# A nanobody against the helix and strand of an arsenate reductase

The nanobody covered a patch of Bacillaceae arsenate reductase made up of a helix, a neighboring strand and the loops that follow each. The surface was largely polar, with several acidic side chains, a lysine and exposed backbone along the strand. All structures and binding effects described here were computed, and none should be taken as an experimental result.

Target sequence: MFRFYWYPNCSTCKNAKNWLDANDVSYEAIHIVENPPSPEILQEAADKSGLPLTKLFNTSGKVYREGGYKEKIKEADDAQLKSWLSENGMLIKRPLLIGEKSAAVGFKPEAYETVTASN

Starting nanobody sequence: QVQLVESGGGSVQAGGSLRLSCAASGSTFSISTMGWYRQAPGKQRELVAAITSDGYTKYADFVKGRFTISRDNAKNTVYLQMNSLKPEDTAVYYCKASVQKGTIIIRYDDYWGQGTQVTVSS

Residues are numbered sequentially along each chain, without an antibody numbering scheme. In the starting model, the binder's CDR1 and CDR2 lay against the target's helix around Asn18, Asp21, Ala22 and Asn23, while CDR3 ran along the target's strand from Tyr27 to His31. The binder's Tyr37 and Lys96 met the target's Asp24 in the connecting loop. Each step mutated the baseline, meaning the best design up to that point, and was compared with it.

## The helix face around Lys17 and Asp21

Step 1 introduced S32D in CDR1, and predicted affinity fell sharply. The binder's Ser32 had hydrogen-bonded to the target's Asp21. Aspartate formed a salt bridge with the target's Lys17, but it also placed a negative charge beside Asp21, and that repulsion probably outweighed the gain. In CDR3, Ile104 lost its hold on the target's His31 and Glu34, and Tyr108 lost its hydrogen bond to the target's Tyr27. The starting design remained the baseline.

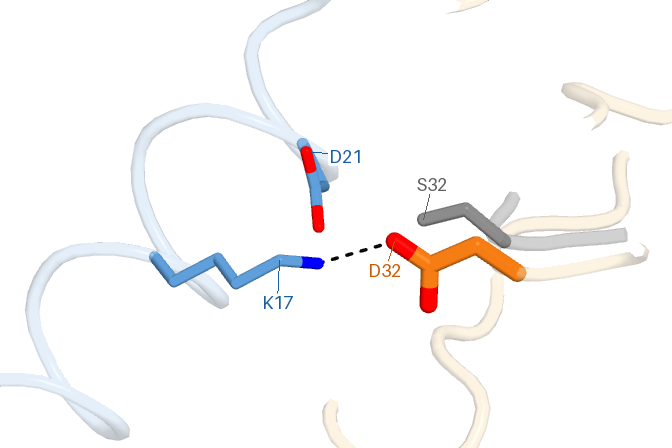
S32D beside the target's Lys17 and Asp21, with the old side chain in gray, the new one in orange and target residues in blue. The close-ups each come from a single predicted structure, whose polar contacts are dashed; only those that persist from model to model count as bonds in the text.

Step 2 made Q100E in CDR3, and computed binding went up. The binder's Gln100 had only grazed the target's Lys17, whereas glutamate formed a salt bridge with it. The two side chains are nearly the same size, so the added charge was the likely source of the benefit, even though the binder's Ile106 stopped packing against the target's Ala29. Q100E was carried forward. In this new baseline, the binder's Ser32 and Asp54 made only glancing contact with the helix.

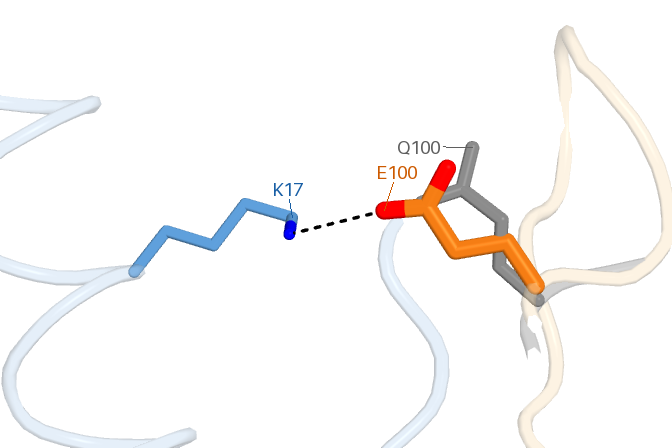
Q100E shown with the target's Lys17.

Step 3 combined S32G/T33S in CDR1 and was predicted to be neutral. Glycine gave up the faint contacts that Ser32 had with the target's Lys17 and Asp21, and Ser33 brushed Asp21 much as threonine had. Trimming these side chains apparently cost little because they were doing little in this baseline. The pair was not kept.

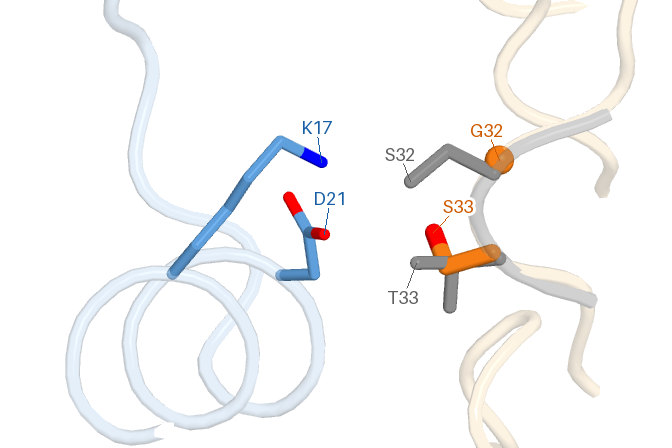
S32G/T33S near the target's Lys17 and Asp21.

In step 4, S32I/D54E was expected to reduce affinity greatly. Ile32 packed against the target's Asp21, while Glu54 in CDR2 stayed as loosely associated with the target's Asn18 as aspartate had been. The binder's Thr52 gained packing on the target's Ala22, and its Ile105 lost packing on the target's Glu28. A hydrocarbon side chain can shield a carboxylate from water without offering it a hydrogen bond, which may have hurt at Asp21. The two mutations could not be separated, however, and both were dropped.

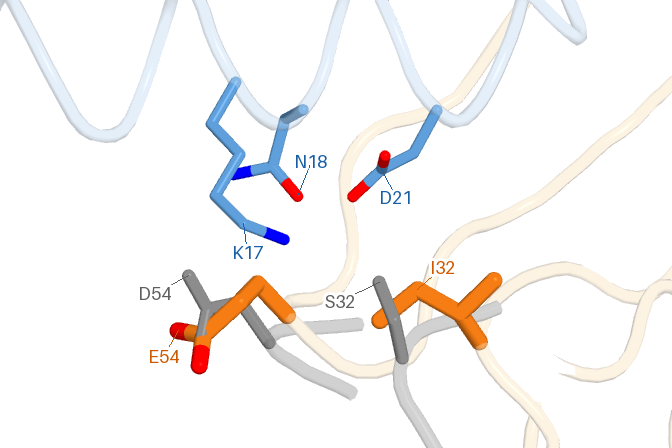
S32I/D54E with the target's Lys17, Asn18 and Asp21.

## The strand and the adjoining helix

Step 5 tested R107Y/Y108F in CDR3, and computed binding went down steeply. The binder's Arg107 had formed a salt bridge with the target's Glu28, but the uncharged Tyr107 only skimmed Tyr27 and Glu28. Phe108 still packed on the target's Tyr27, although without a hydroxyl it lost the hydrogen bonds to that residue and to Lys17. The binder's Ile104 also let go of the target's His31 and Glu34. Either mutation could have contributed, and the baseline stayed as it was.

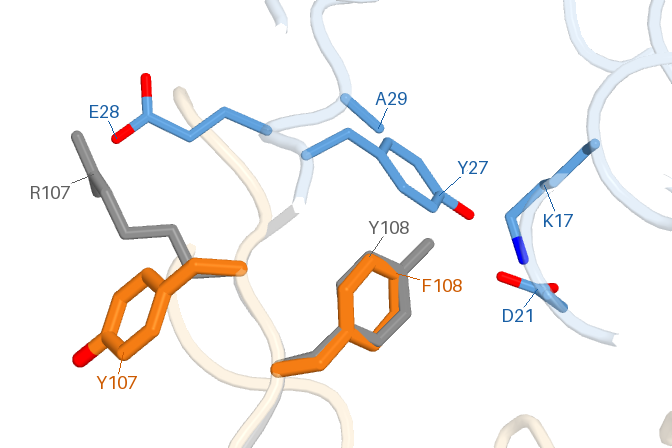
R107Y/Y108F with the target's Lys17, Asp21, Tyr27, Glu28 and Ala29.

Step 6, D54Y in CDR2, was predicted to be strongly deleterious. Tyrosine packed against the target's Asn18, which the binder's Asp54 had scarcely reached, so the contacts alone did not explain the result. One possibility was that the short aspartate suited the shape of the CDR2 turn better than a larger residue did. Asp54 was retained.

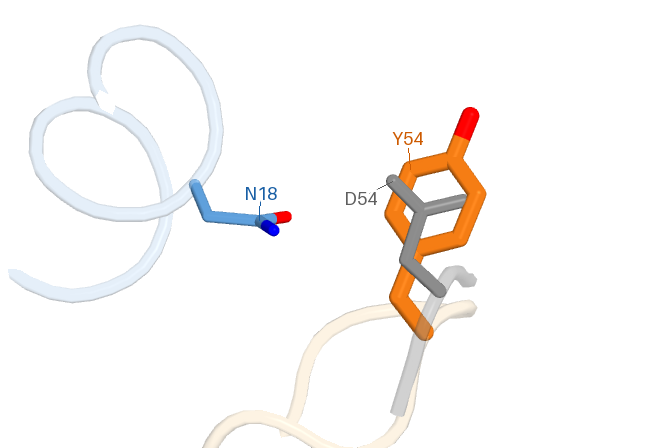
D54Y next to the target's Asn18.

Step 7 reversed a CDR3 charge with E100K, and predicted affinity fell. The salt bridge to the target's Lys17 disappeared, and Lys100 found no stable partner. The binder's Ile106 regained packing on the target's Ala29, but Ile104 lost its contacts with the target's His31 and Glu34, and Tyr108 lost its hydrogen bond to the target's Tyr27. Together with step 2, this suggested that a negative charge best complemented Lys17 from this position. Glu100 stayed.

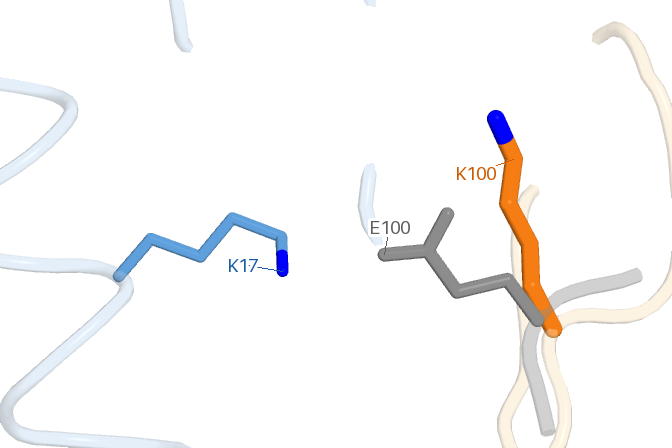
E100K shown with the target's Lys17.

With I104Q in CDR3, step 8 brought a large drop in computed binding. The binder's Ile104 had made a backbone-to-backbone hydrogen bond with the target's His31 and packed against Glu34. Glutamine kept neither interaction and only grazed the target's Ala29, Ile30, His31 and Asn35. Farther away, the Glu100 salt bridge was lost, as was the packing of the binder's Lys58 on the target's Asn23. Glutamine has the same backbone groups as isoleucine, so the nonpolar side chain had probably helped to hold that backbone in place. The mutation was discarded.

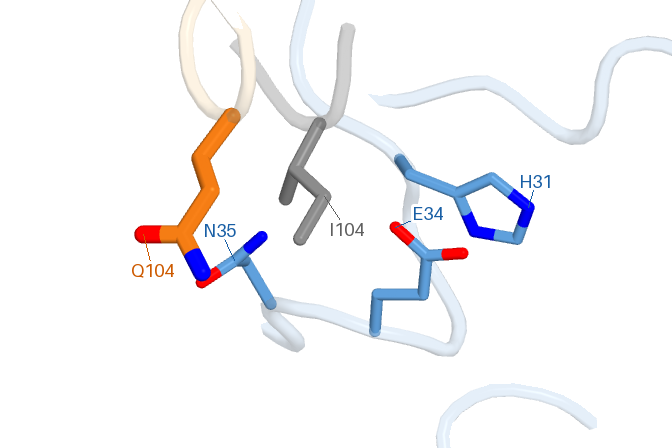
I104Q with the target's His31, Glu34 and Asn35.

Step 9 paired D54F/Y108F, and predicted affinity fell a long way. Phe54 replaced the light touch of aspartate on the target's Asn18 with packing on both Lys14 and Asn18. Phe108 again kept its packing on the target's Tyr27 without the former hydrogen bonds, and the binder's Lys58 stopped packing on the target's Asn23. The result resembled that of the aromatic substitution in step 6, although this pair alone could not assign the cost. The baseline was unchanged.

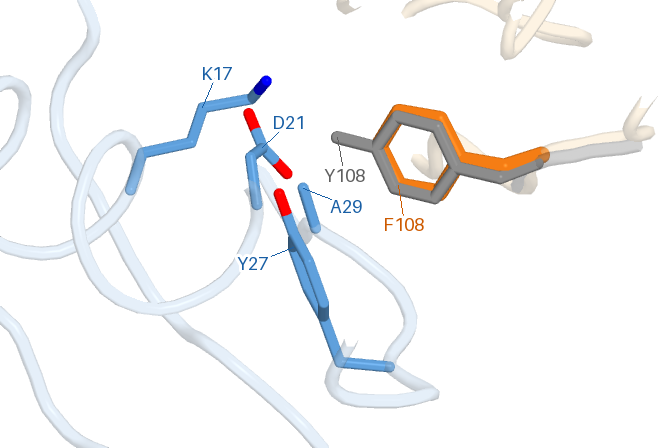
The Y108F mutation with the target's Lys17, Asp21, Tyr27 and Ala29.

Step 10 tried I104T, which was expected to reduce affinity substantially. Threonine barely reached the target's Ala29 and Asn35. The backbone hydrogen bond to His31 and the packing on Glu34 were gone, along with the salt bridge from the binder's Glu100 to Lys17. Threonine branches at the beta carbon as isoleucine does, so branching alone seemed insufficient, and the size and nonpolar character of isoleucine probably mattered. Ile104 was kept.

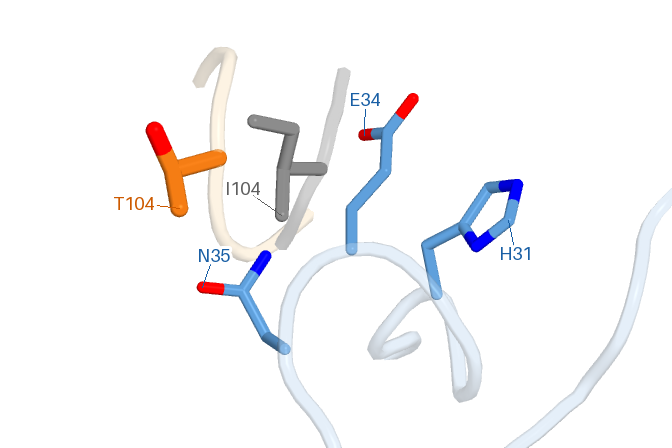
I104T with the target's His31, Glu34 and Asn35.

Step 11 made Y108F on its own, and the mutation was predicted to be beneficial. The ring still packed on the target's Tyr27, while the hydrogen bonds to Lys17 and Tyr27 were lost, as was the packing of the binder's Ile105 on the target's Glu28. These losses did not explain a gain, though the hydroxyl's bonds may not have repaid the cost of removing it from water. Y108F joined the baseline. Because steps 5 and 9 had started from the same design, this result also pointed to R107Y and D54F as the costly members of those pairs.

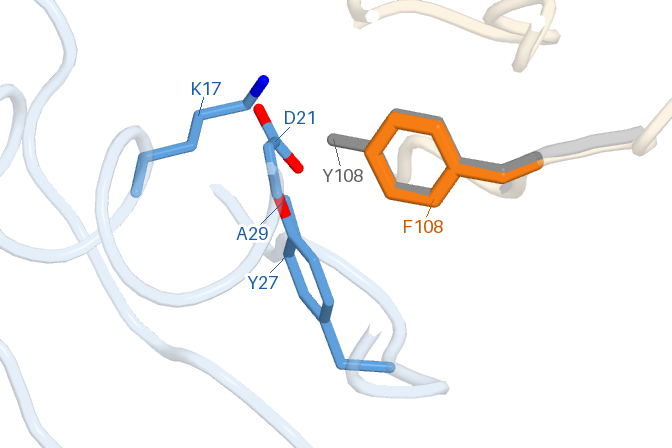
Y108F with the target's Lys17, Asp21, Tyr27 and Ala29.

Step 12 introduced I104F/I105F, and computed binding went down markedly. Phe104 preserved the backbone hydrogen bond to the target's His31 and the packing on Glu34, and it added packing on His31. Phe105 kept contact with the target's Ile30 and extended to Glu28. Nothing in these contacts accounted for the decline. Adjacent bulky rings may have strained CDR3, but neither was tested alone, and both isoleucines stayed.

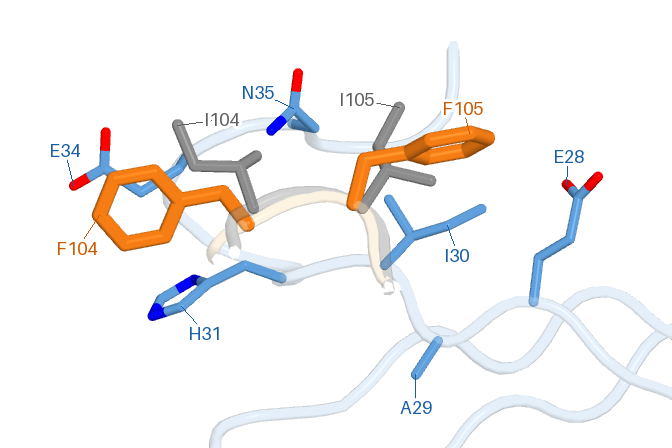
I104F/I105F along the target's Glu28, Ala29, Ile30, His31, Glu34 and Asn35.

## CDR1 and CDR2 along the helix

In step 13, S32G/T57I raised predicted affinity. Glycine again shed the marginal contacts of Ser32 with the target's Lys17 and Asp21, and position 57 in CDR2 had no steady contact with the target as either threonine or isoleucine. The contacts therefore offered no explanation, and an effect on the binder's own loop conformations was only a possibility. Gly32 had been part of a neutral pair in step 3, but that was on a different baseline and did not isolate Ile57. Both mutations were carried forward.

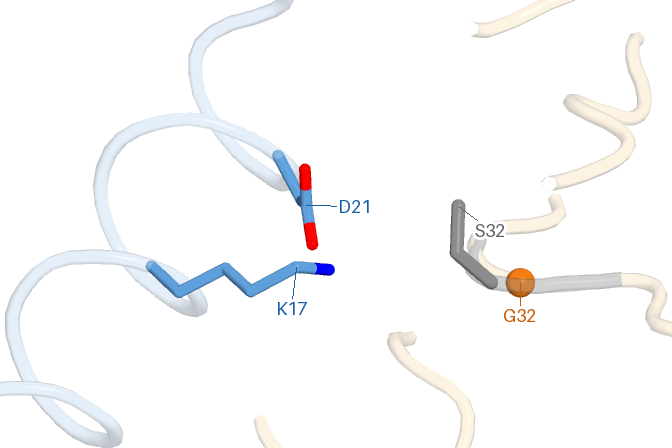
The S32G mutation near the target's Lys17 and Asp21.

Step 14, K58Y in CDR2, was predicted to be highly deleterious. The binder's Lys58 had packed on the target's Ala22 and Asn23 and hydrogen-bonded to Asn23. Tyrosine retained only the packing on Ala22. The flexible chain and terminal amine of lysine probably fitted the end of the helix in a way that a rigid ring could not. Lys58 remained.

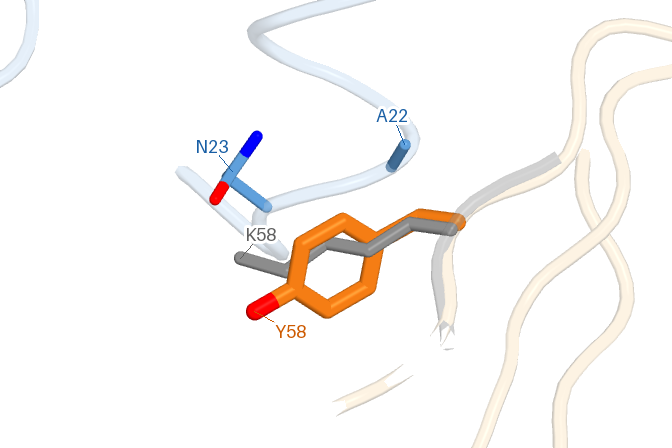
K58Y beside the target's Ala22 and Asn23.

Step 15 combined Y56N/R107P, and predicted affinity fell sharply. The variant could not be placed reliably on the target, so its contacts were unknown. In the baseline, the binder's Tyr56 had packed on the target's Asn18 and Ala22, and Arg107 had both packed against and formed a salt bridge with the target's Glu28. Asparagine lacks the broad ring, while proline removes the charge and constrains the backbone. Either could have been disruptive, and neither was adopted.

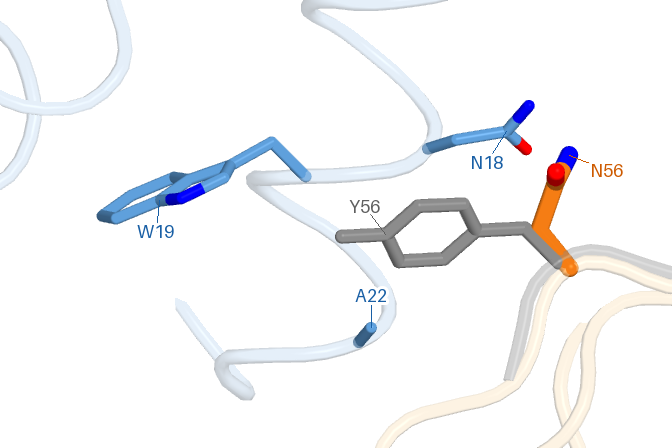
Y56N with the target's Asn18, Trp19 and Ala22, with the variant overlaid on the earlier design's pose.

## The complete interface

The best design came from step 13 and carried S32G/T57I/Q100E/Y108F. Its predicted affinity was far higher than that of the starting nanobody, and its interface was modelled with confidence.

Final nanobody sequence: QVQLVESGGGSVQAGGSLRLSCAASGSTFSIGTMGWYRQAPGKQRELVAAITSDGYIKYADFVKGRFTISRDNAKNTVYLQMNSLKPEDTAVYYCKASVEKGTIIIRFDDYWGQGTQVTVSS

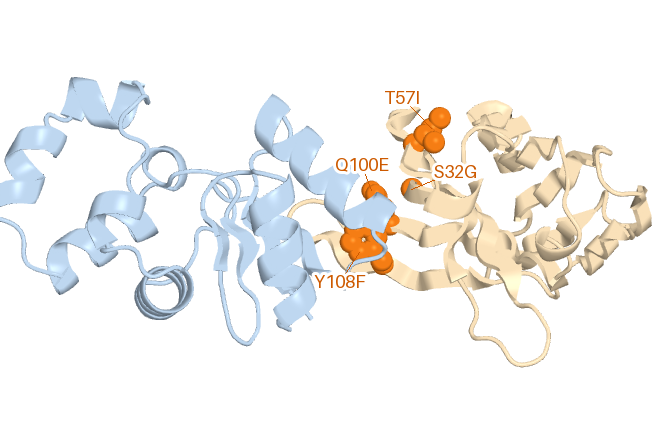
The whole final complex, with the target in pale blue, the binder in pale orange and side chains that differ from the start as orange spheres.

Along the target's strand, the predictions favored a CDR3 that paired backbone to backbone, through Ile104 with His31 and Ile106 with Ala29. Isoleucine was the preferred side chain at binder position 104, with Ile105 resting on the target's Ile30. The models also favored a positive Arg107 opposite the target's Glu28, and phenylalanine over tyrosine at position 108, against the target's Tyr27.

On the helix, they favored a negative Glu100 facing the target's Lys17, a long, hydrogen-bonding Lys58 at the target's Asn23, and small, uncharged residues at binder position 32. The binder's Thr52 and Tyr56 covered the target's Asn18 and Ala22, its Thr33 rested on Asp21, and its Tyr37 and Lys96 held Asp24, although none of these was tested alone. Like charges remained between the binder's Glu100 and the target's Asp21, and between the binder's Asp110 and the target's Asp24.

The predictions argued against aspartate at binder position 32, aromatic rings at 54 or 58, lysine at 100, polar residues at 104, paired phenylalanines at 104 and 105, and giving up the arginine at 107. Overall, they favored matched charges and preserved strand pairing over bulkier side chains that merely added contact.